Tuning a nanobody against a DUF721 protein

The target is a DUF721 domain-containing protein from Burkholderiales, possibly a single domain of it: MASAPRRPGAPPLPSSTLAIGQALAGSEPLALLARRMRESQDRLAAITPLLPPAMRSSVRAGPIDDTGWSLLASSNAVAAKLRQMLPALEAHLRTRGWDGPPLRVKLLGPG

The starting nanobody, numbered sequentially along its chain, is: QVQLQESGGGLVQPGGSLRLSCAASGTDISYTTTGWYRQAPGKERELVASIRGSGKTKYAESVEGRFTISRDNVKNTLYLQMNSLKPEDTAMYYCRDTAYDSWGQGTQVTVSS

Co-folded model of the target and the binder:
Amino acid sequence: MASAPRRPGAPPLPSSTLAIGQALAGSEPLALLARRMRESQDRLAAITPLLPPAMRSSVRAGPIDDTGWSLLASSNAVAAKLRQMLPALEAHLRTRGWDGPPLRVKLLGPG
Amino acid sequence: QVQLQESGGGLVQPGGSLRLSCAASGTDISYTTTGWYRQAPGKERELVASIRGSGKTKYAESVEGRFTISRDNVKNTLYLQMNSLKPEDTAMYYCRDTAYDSWGQGTQVTVSS
Repeated sequence: MASAPRRPGAPPLPSSTLAIGQALAGSEPLALLARRMRESQDRLAAITPLLPPAMRSSVRAGPIDDTGWSLLASSNAVAAKLRQMLPALEAHLRTRGWDGPPLRVKLLGPG
Repeated sequence: QVQLQESGGGLVQPGGSLRLSCAASGTDISYTTTGWYRQAPGKERELVASIRGSGKTKYAESVEGRFTISRDNVKNTLYLQMNSLKPEDTAMYYCRDTAYDSWGQGTQVTVSS
């Protein structure tokens, strides 16, 4: 069983057979999420040299799935500039050996 | 960090078959260009087959029709099915992820009569 510490007030840990299954099931969705997040960050790193230096801190890596990869812009002005750049960014990714999904620009929420 | 681990090489007679595997971690090969390269003694490393994230494949002329590249996106594993093997296919075979410019350590394929 994966050894999770038990704290007062927590539900009782089921017997040893269930604890192993719960640990494995819990780790697969988190592992996929972590892999997708790392991929998103690595793609951002690949395109960062194409971004104006002043803009680089205003762009963050967003979610990636089969339908799209999102870049998160800190303002409407940054988002507009990124949208103008999308064809060049996608071409650069392809040249570097990255294929789809399509690139999207989303506004990073306040805060 | 990207890691690529090849397996499935070995000694085989001419006309035989082998299936190479490359288990990848730290990359999602459904979105990167990956491929197989080979290097025979005294020769430069050459592309054997590649597959893009989109699924589009490319083969060296010398292996087309005999080798098939494929992948399992759930296992994050790249394959090379090698049929009708010839002595000139003898080489160290390497897996590469082009997006990360990462290479495996290689697996030896030896075709001898």

Every structure here, and every gain, loss or tie, is a computed prediction rather than a measurement.

What does T32R do in round 1? The binder's Thr32, in the CDR1 loop, rests against Trp98 in a target loop.

Result: The mutant scores below the start, which remains the incumbent, or best design so far. It has no reliable pose, so contacts cannot explain the drop.

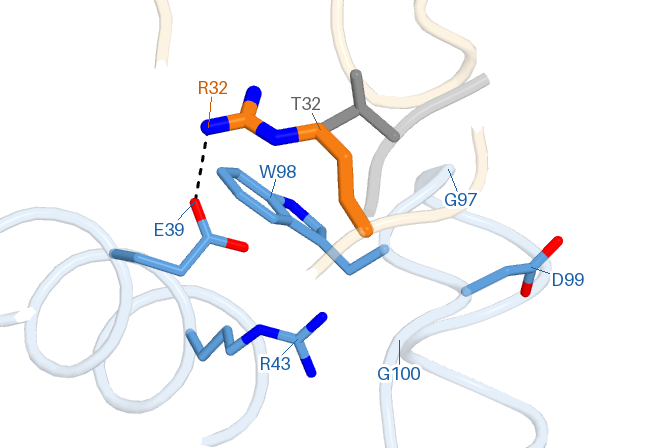
T32R near target Glu39, Arg43 and Trp98, with the old side chain gray, the new one orange and target residues blue. These views use one predicted model apiece and draw its polar contacts as dashes; the description keeps to bonds found in a majority of the models.

How does T32M + Y100L fare in round 2? Besides Thr32, it replaces the binder's CDR3 residue Tyr100, which hydrogen-bonds to target Asp42 and lies against Asp42 and Trp98.

Result: The modelled interaction gets much weaker, and the pair is dropped. No trustworthy pose emerges. Leucine cannot supply tyrosine's hydrogen bond, but either mutation could be responsible.

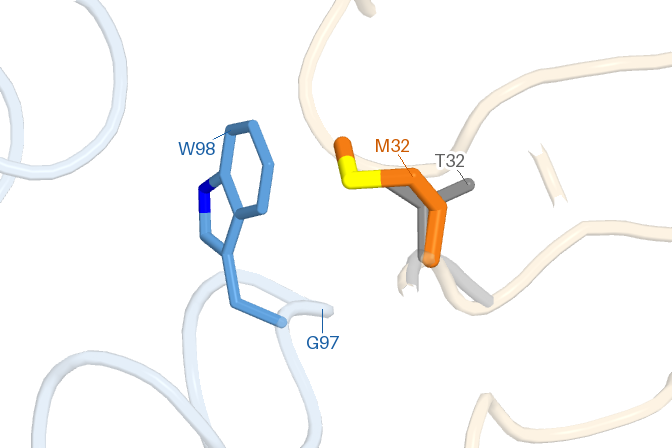
T32M laid onto the earlier pose, beside target Gly97 and Trp98.

Round 3 asks about three CDR1 neighbours: what comes of Y31F + T32R + T33L? The binder's Tyr31 touches target Glu39, Gly100 and Pro101 and hydrogen-bonds to Asp65, Asp66 and Asp99. Thr32 leans on target Trp98, and Thr33 meets target Gly97 backbone to backbone.

Result: This design ranks higher and becomes the incumbent. Phe31 gives up the bonds to target Asp65 and Asp66, adds packing on Arg36 and Ile64, and bonds through its backbone to Arg43. Arg32 forms a salt bridge with target Glu39, though near the like-charged Arg43, and Leu33 keeps the Gly97 bond. Since T32R alone scores lower, its neighbours appear to matter, but neither can be credited individually.

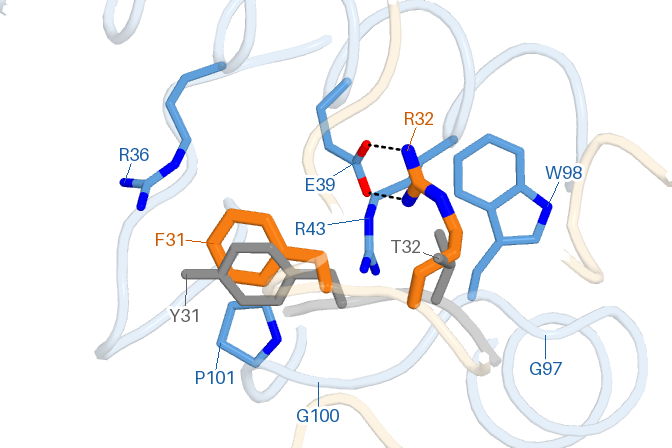
Y31F and T32R among target Arg36, Glu39, Arg43, Trp98 and Pro101.

Where does D28I + F31T land in round 4? The binder's Asp28, in CDR1, forms salt bridges with Arg35 and Arg36 on a target helix, while Phe31 sits among target Arg36, Glu39, Ile64 and Pro101.

Result: It scores about level, and the incumbent stays. Ile28 still touches target Arg35 but loses both salt bridges. Thr31 keeps the backbone bonds and trades ring packing for a hydrogen bond to target Glu39, which may offset some of the loss.

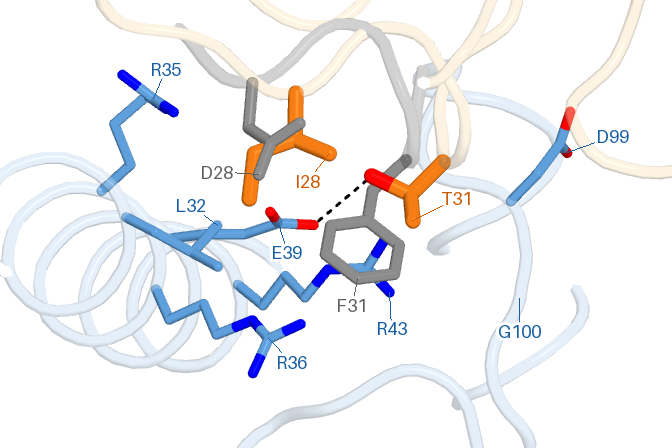
D28I and F31T near target Arg35, Arg36, Glu39 and Arg43.

What happens with A99M in round 5? The binder's Ala99, in CDR3, lies against target Gly97 and Trp98.

Result: The mutant ranks far lower and is set aside. Its pose is too uncertain to read, but methionine may be too long for a spot where a single methyl group already reaches the target.

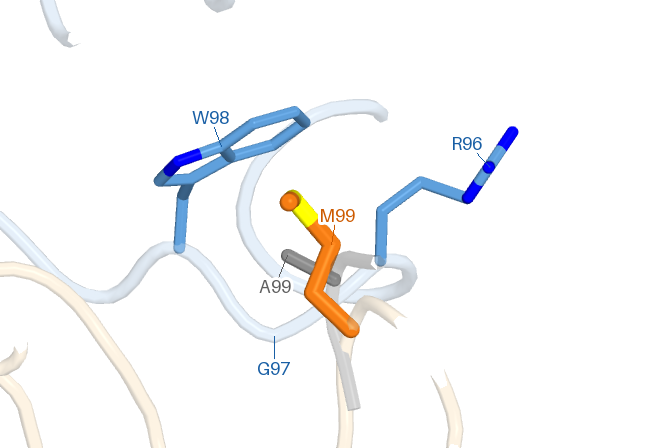
A99M beside target Arg96, Gly97 and Trp98.

And F31Y + R52F in round 6? This returns a hydroxyl to the ring facing target Ile64 and Pro101. It also replaces the binder's CDR2 residue Arg52, which forms a salt bridge with target Asp99 and hydrogen-bonds to the backbone of Arg94.

Result: The pair scores far below the incumbent, without a dependable pose. Phenylalanine can make neither of arginine's polar contacts, a plausible cause, although the two mutations are not separated here.

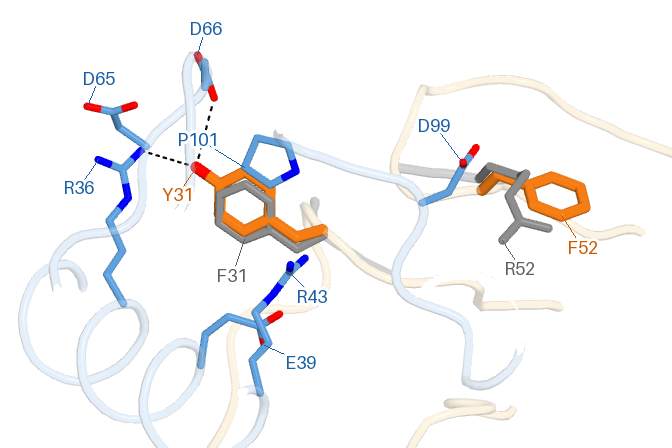
F31Y and R52F with target Glu39, Asp65, Asp66 and Asp99.

What does R52T do alone in round 7? It puts a short, neutral side chain where the binder reaches target Arg94 and Asp99.

Result: The modelled interaction gets weaker, so Arg52 stays. Thr52 hydrogen-bonds to target Asp99, but the salt bridge and the Arg94 bond vanish, as does the backbone bond from binder Phe31 to Asp99. Arginine's charge and reach both seem useful.

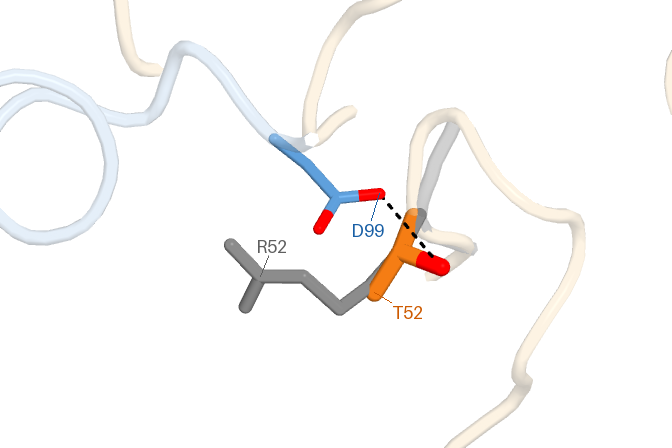
R52T at target Asp99, with the old binder laid onto the new pose.

How does G26K + K56R compare in round 8? The binder's Gly26, in CDR1, makes a backbone hydrogen bond to target Arg38, while Lys56, in CDR2, has no lasting contact.

Result: The pair ranks higher and takes over as incumbent. Lys26 only grazes target Arg35 and Arg38, and Arg56 makes no consistent contact. Binder Phe31 shifts its packing from target Arg36 and Glu39 to Asp66 and Gly100. These contacts offer no clear reason for the gain.

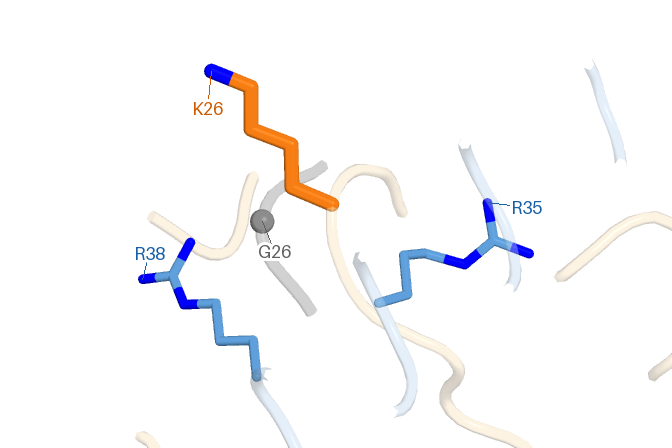
G26K near target Arg35 and Arg38.

What about R32H in round 9? The binder's Arg32 pairs with target Glu39 and lies on Trp98, close to the positive Arg43.

Result: The modelled interaction gets stronger, and His32 is carried forward. It hydrogen-bonds to target Glu39 and packs against Glu39 and Trp98, while binder Phe31 returns to target Arg36 and Glu39. A mostly neutral ring probably satisfies the acid without repelling Arg43.

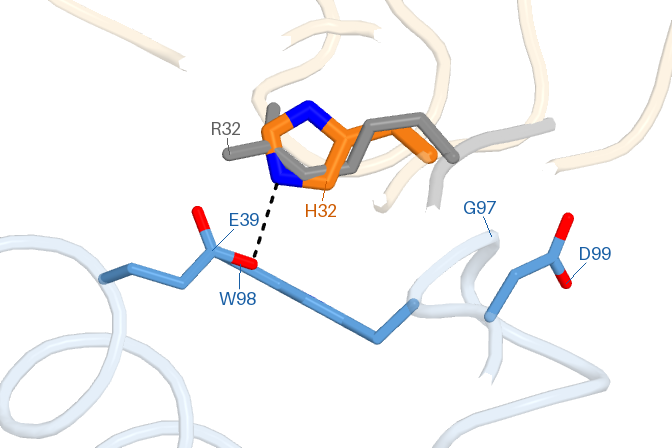
R32H beside target Glu39 and Trp98.

Round 10 shrinks two binder side chains: how does F31G + L33A score? Phe31 now touches target Arg36, Glu39, Ile64, Asp65 and Pro101, and Leu33 lies against target Gly97.

Result: It falls far below the incumbent. Ala33 preserves the Gly97 contacts, whereas Gly31 retains only the backbone bond to target Asp99. That points toward position 31, through lost packing or a floppier loop, though the mutation is not isolated.

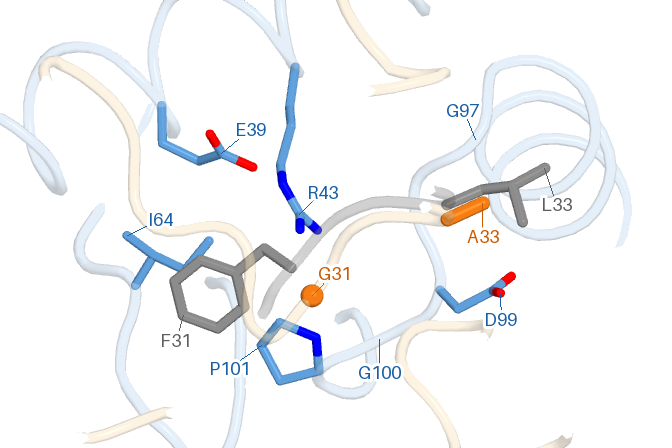
F31G and L33A with target Glu39, Ile64, Gly97 and Pro101.

What follows from H32N + R52H + R56Y in round 11? The binder's His32 contacts target Glu39 and Trp98, Arg52 holds target Arg94 and Asp99, and Arg56 has no regular partner.

Result: The trio ranks far lower and is discarded. Asn32 hydrogen-bonds to target Trp98 but loses Glu39, His52 scarcely reaches Asp99, and Tyr56 remains unengaged. Binder Val74 and Asn76 pick up target Arg35, which apparently cannot make up for disturbing two anchors at once.

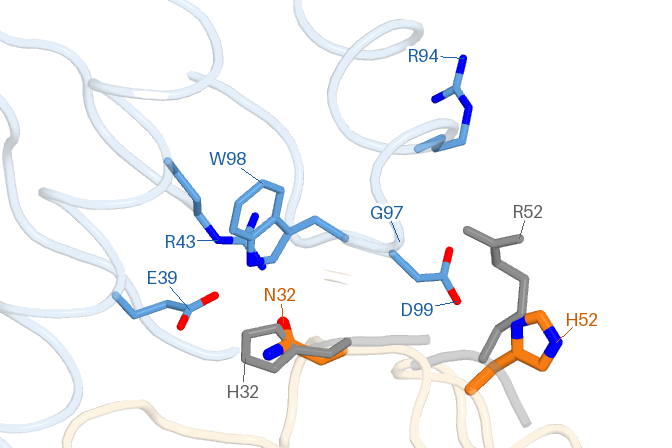
H32N and R52H near target Glu39, Arg94, Trp98 and Asp99.

Where does T98I + Y100H rank in round 12? In the binder's CDR3, Thr98 touches target Gly97, and Tyr100 bonds to target Asp42 while resting on Trp98.

Result: It roughly ties with the incumbent, which is kept. Ile98 only brushes target Arg96 and Gly97. His100 retains the Asp42 bond and the Trp98 packing, suggesting that another polar ring can do much of tyrosine's job.

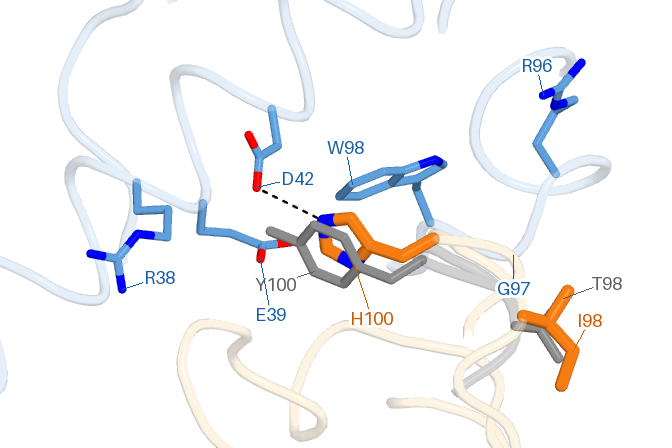
T98I and Y100H near target Asp42, Arg96, Gly97 and Trp98.

What does F31W bring in round 13? It enlarges the binder ring that lies among target Arg36, Glu39, Ile64, Asp65 and Pro101.

Result: The modelled interaction is essentially unchanged, and Phe31 stays. Trp31 keeps both backbone bonds and all the packing except on target Pro101, while binder Asp28 loses its salt bridge to target Arg36. The site seems to accept extra bulk without rewarding it.

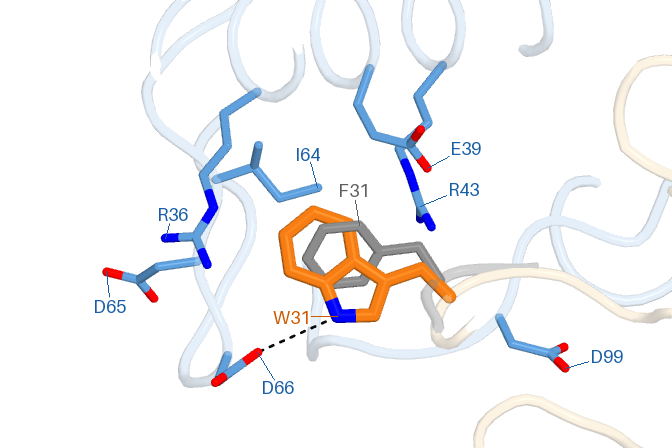
F31W among target Arg36, Glu39, Ile64 and Asp65.

How does R52Y do in round 14? A polar ring replaces the binder arginine that engages target Asp99 and the Arg94 backbone.

Result: The mutant scores below the incumbent. Tyr52 lies against target Asp99 but makes neither polar contact. Together with R52T, this suggests that touching the acid is a poor substitute for pairing with its charge.

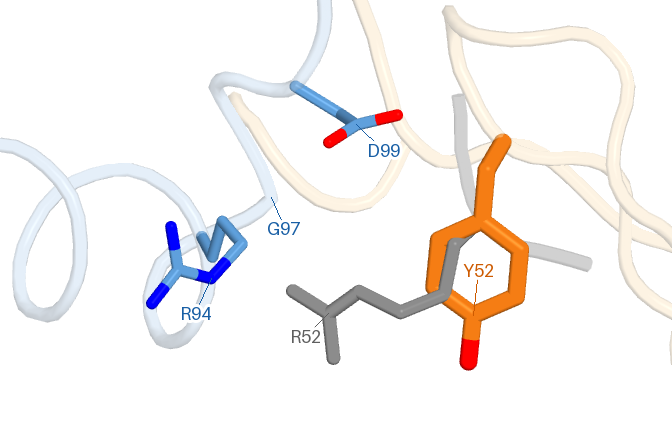
R52Y near target Arg94, Gly97 and Asp99.

What is the effect of Y100R in round 15? The binder's Tyr100 hydrogen-bonds to the acidic target Asp42 and packs on it and Trp98.

Result: The modelled interaction gets weaker, so tyrosine remains. Arg100 forms salt bridges with target Glu39 and Asp42 and keeps the packing, so its contacts do not explain the decline. The cost of confining and desolvating a flexible, charged side chain may outweigh the new bridges.

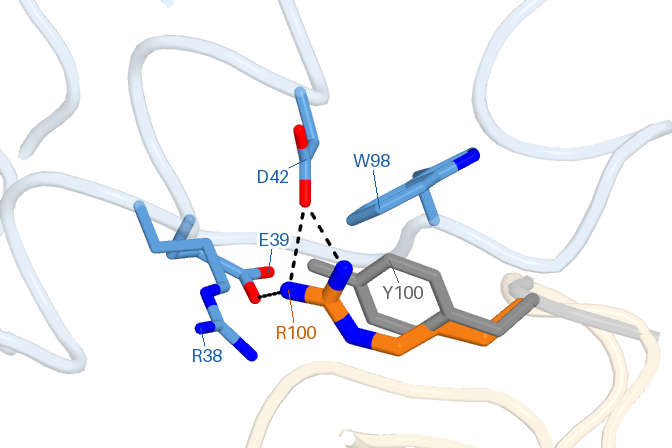
Y100R near target Arg38, Glu39, Asp42 and Trp98.

How does T27P turn out in round 16? The binder's Thr27, in CDR1, only skims target Arg35 and Glu39.

Result: It ranks far lower and is not kept. Pro27 has no stable contact, the pose shifts, and the bonds from binder Phe31 to target Arg43 and from binder Arg52 to target Arg94 disappear. Proline restricts the backbone and lacks an amide hydrogen, so it probably distorts the loop.

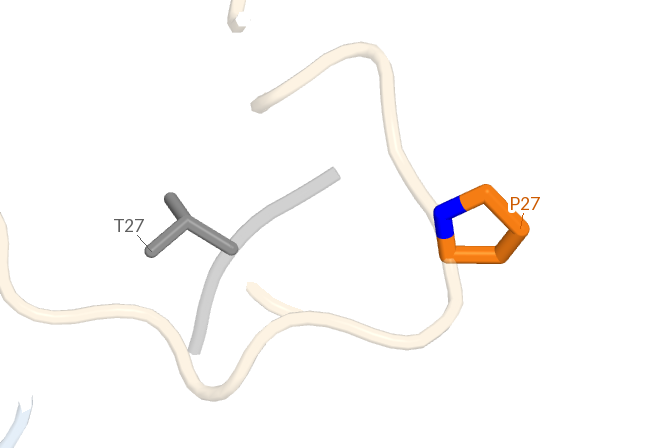
T27P, with the old binder laid onto the new pose and no target residue near enough to draw.

What comes of D28G + Y100R in round 17? The binder's Asp28 pairs with target Arg35 and Arg36, and Tyr100 contacts target Asp42 and Trp98.

Result: The pair scores far below the incumbent and yields no credible pose. Y100R alone costs less, so glycine likely adds to the damage. Because Ile28 in round 4 also lacks the salt bridges, loop flexibility or lost packing may matter as well as charge.

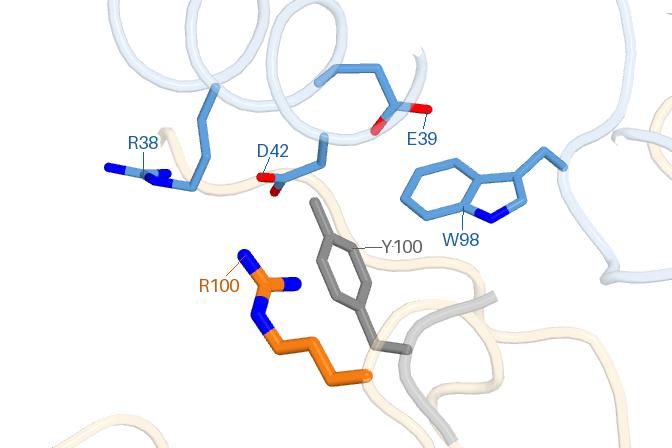
Y100R laid onto the earlier pose, near target Glu39, Asp42 and Trp98.

The best design overall is the one from round 9, carrying G26K + Y31F + T32H + T33L + K56R. It ranks far above the start and has a confidently predicted interface. Its sequence is: QVQLQESGGGLVQPGGSLRLSCAASKTDISFHLTGWYRQAPGKERELVASIRGSGRTKYAESVEGRFTISRDNVKNTLYLQMNSLKPEDTAMYYCRDTAYDSWGQGTQVTVSS

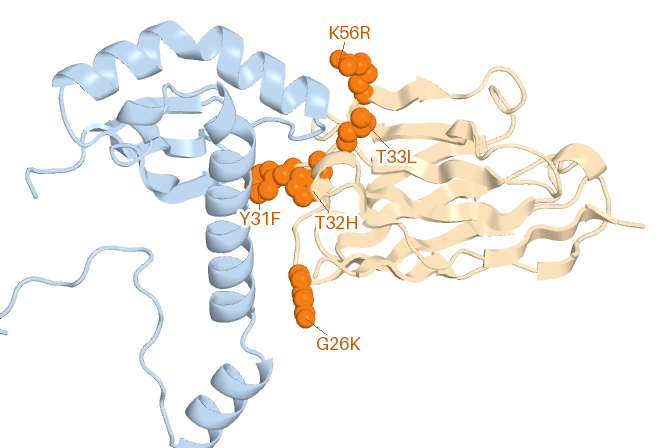
The final complex, with the target pale blue, the binder pale orange and side chains that differ from the start as orange spheres.

The predictions favor a binder that grips both the target's charged helix, from Arg35 to Arg43, and its loop from Gly97 to Pro101. In CDR1, they favor an aromatic ring at 31, though threonine holds level alongside D28I, and histidine at 32 between target Glu39 and Trp98. Binder Asp28 complements target Arg35 and Arg36, but may be replaceable. Binder positions 31, 33 and 53 add backbone bonds to target Gly97 and Asp99.

In CDR2, the predictions favor arginine at 52, facing target Asp99, over every substitute tried. In CDR3, they favor a small residue at 99 and a hydrogen-bonding ring at 100 for target Asp42 and Trp98. They argue against proline at 27, methionine at 99 and probably glycine at 28 or 31. Extra salt bridges are no guarantee either, since polar rings outrank arginine at both 32 and 100.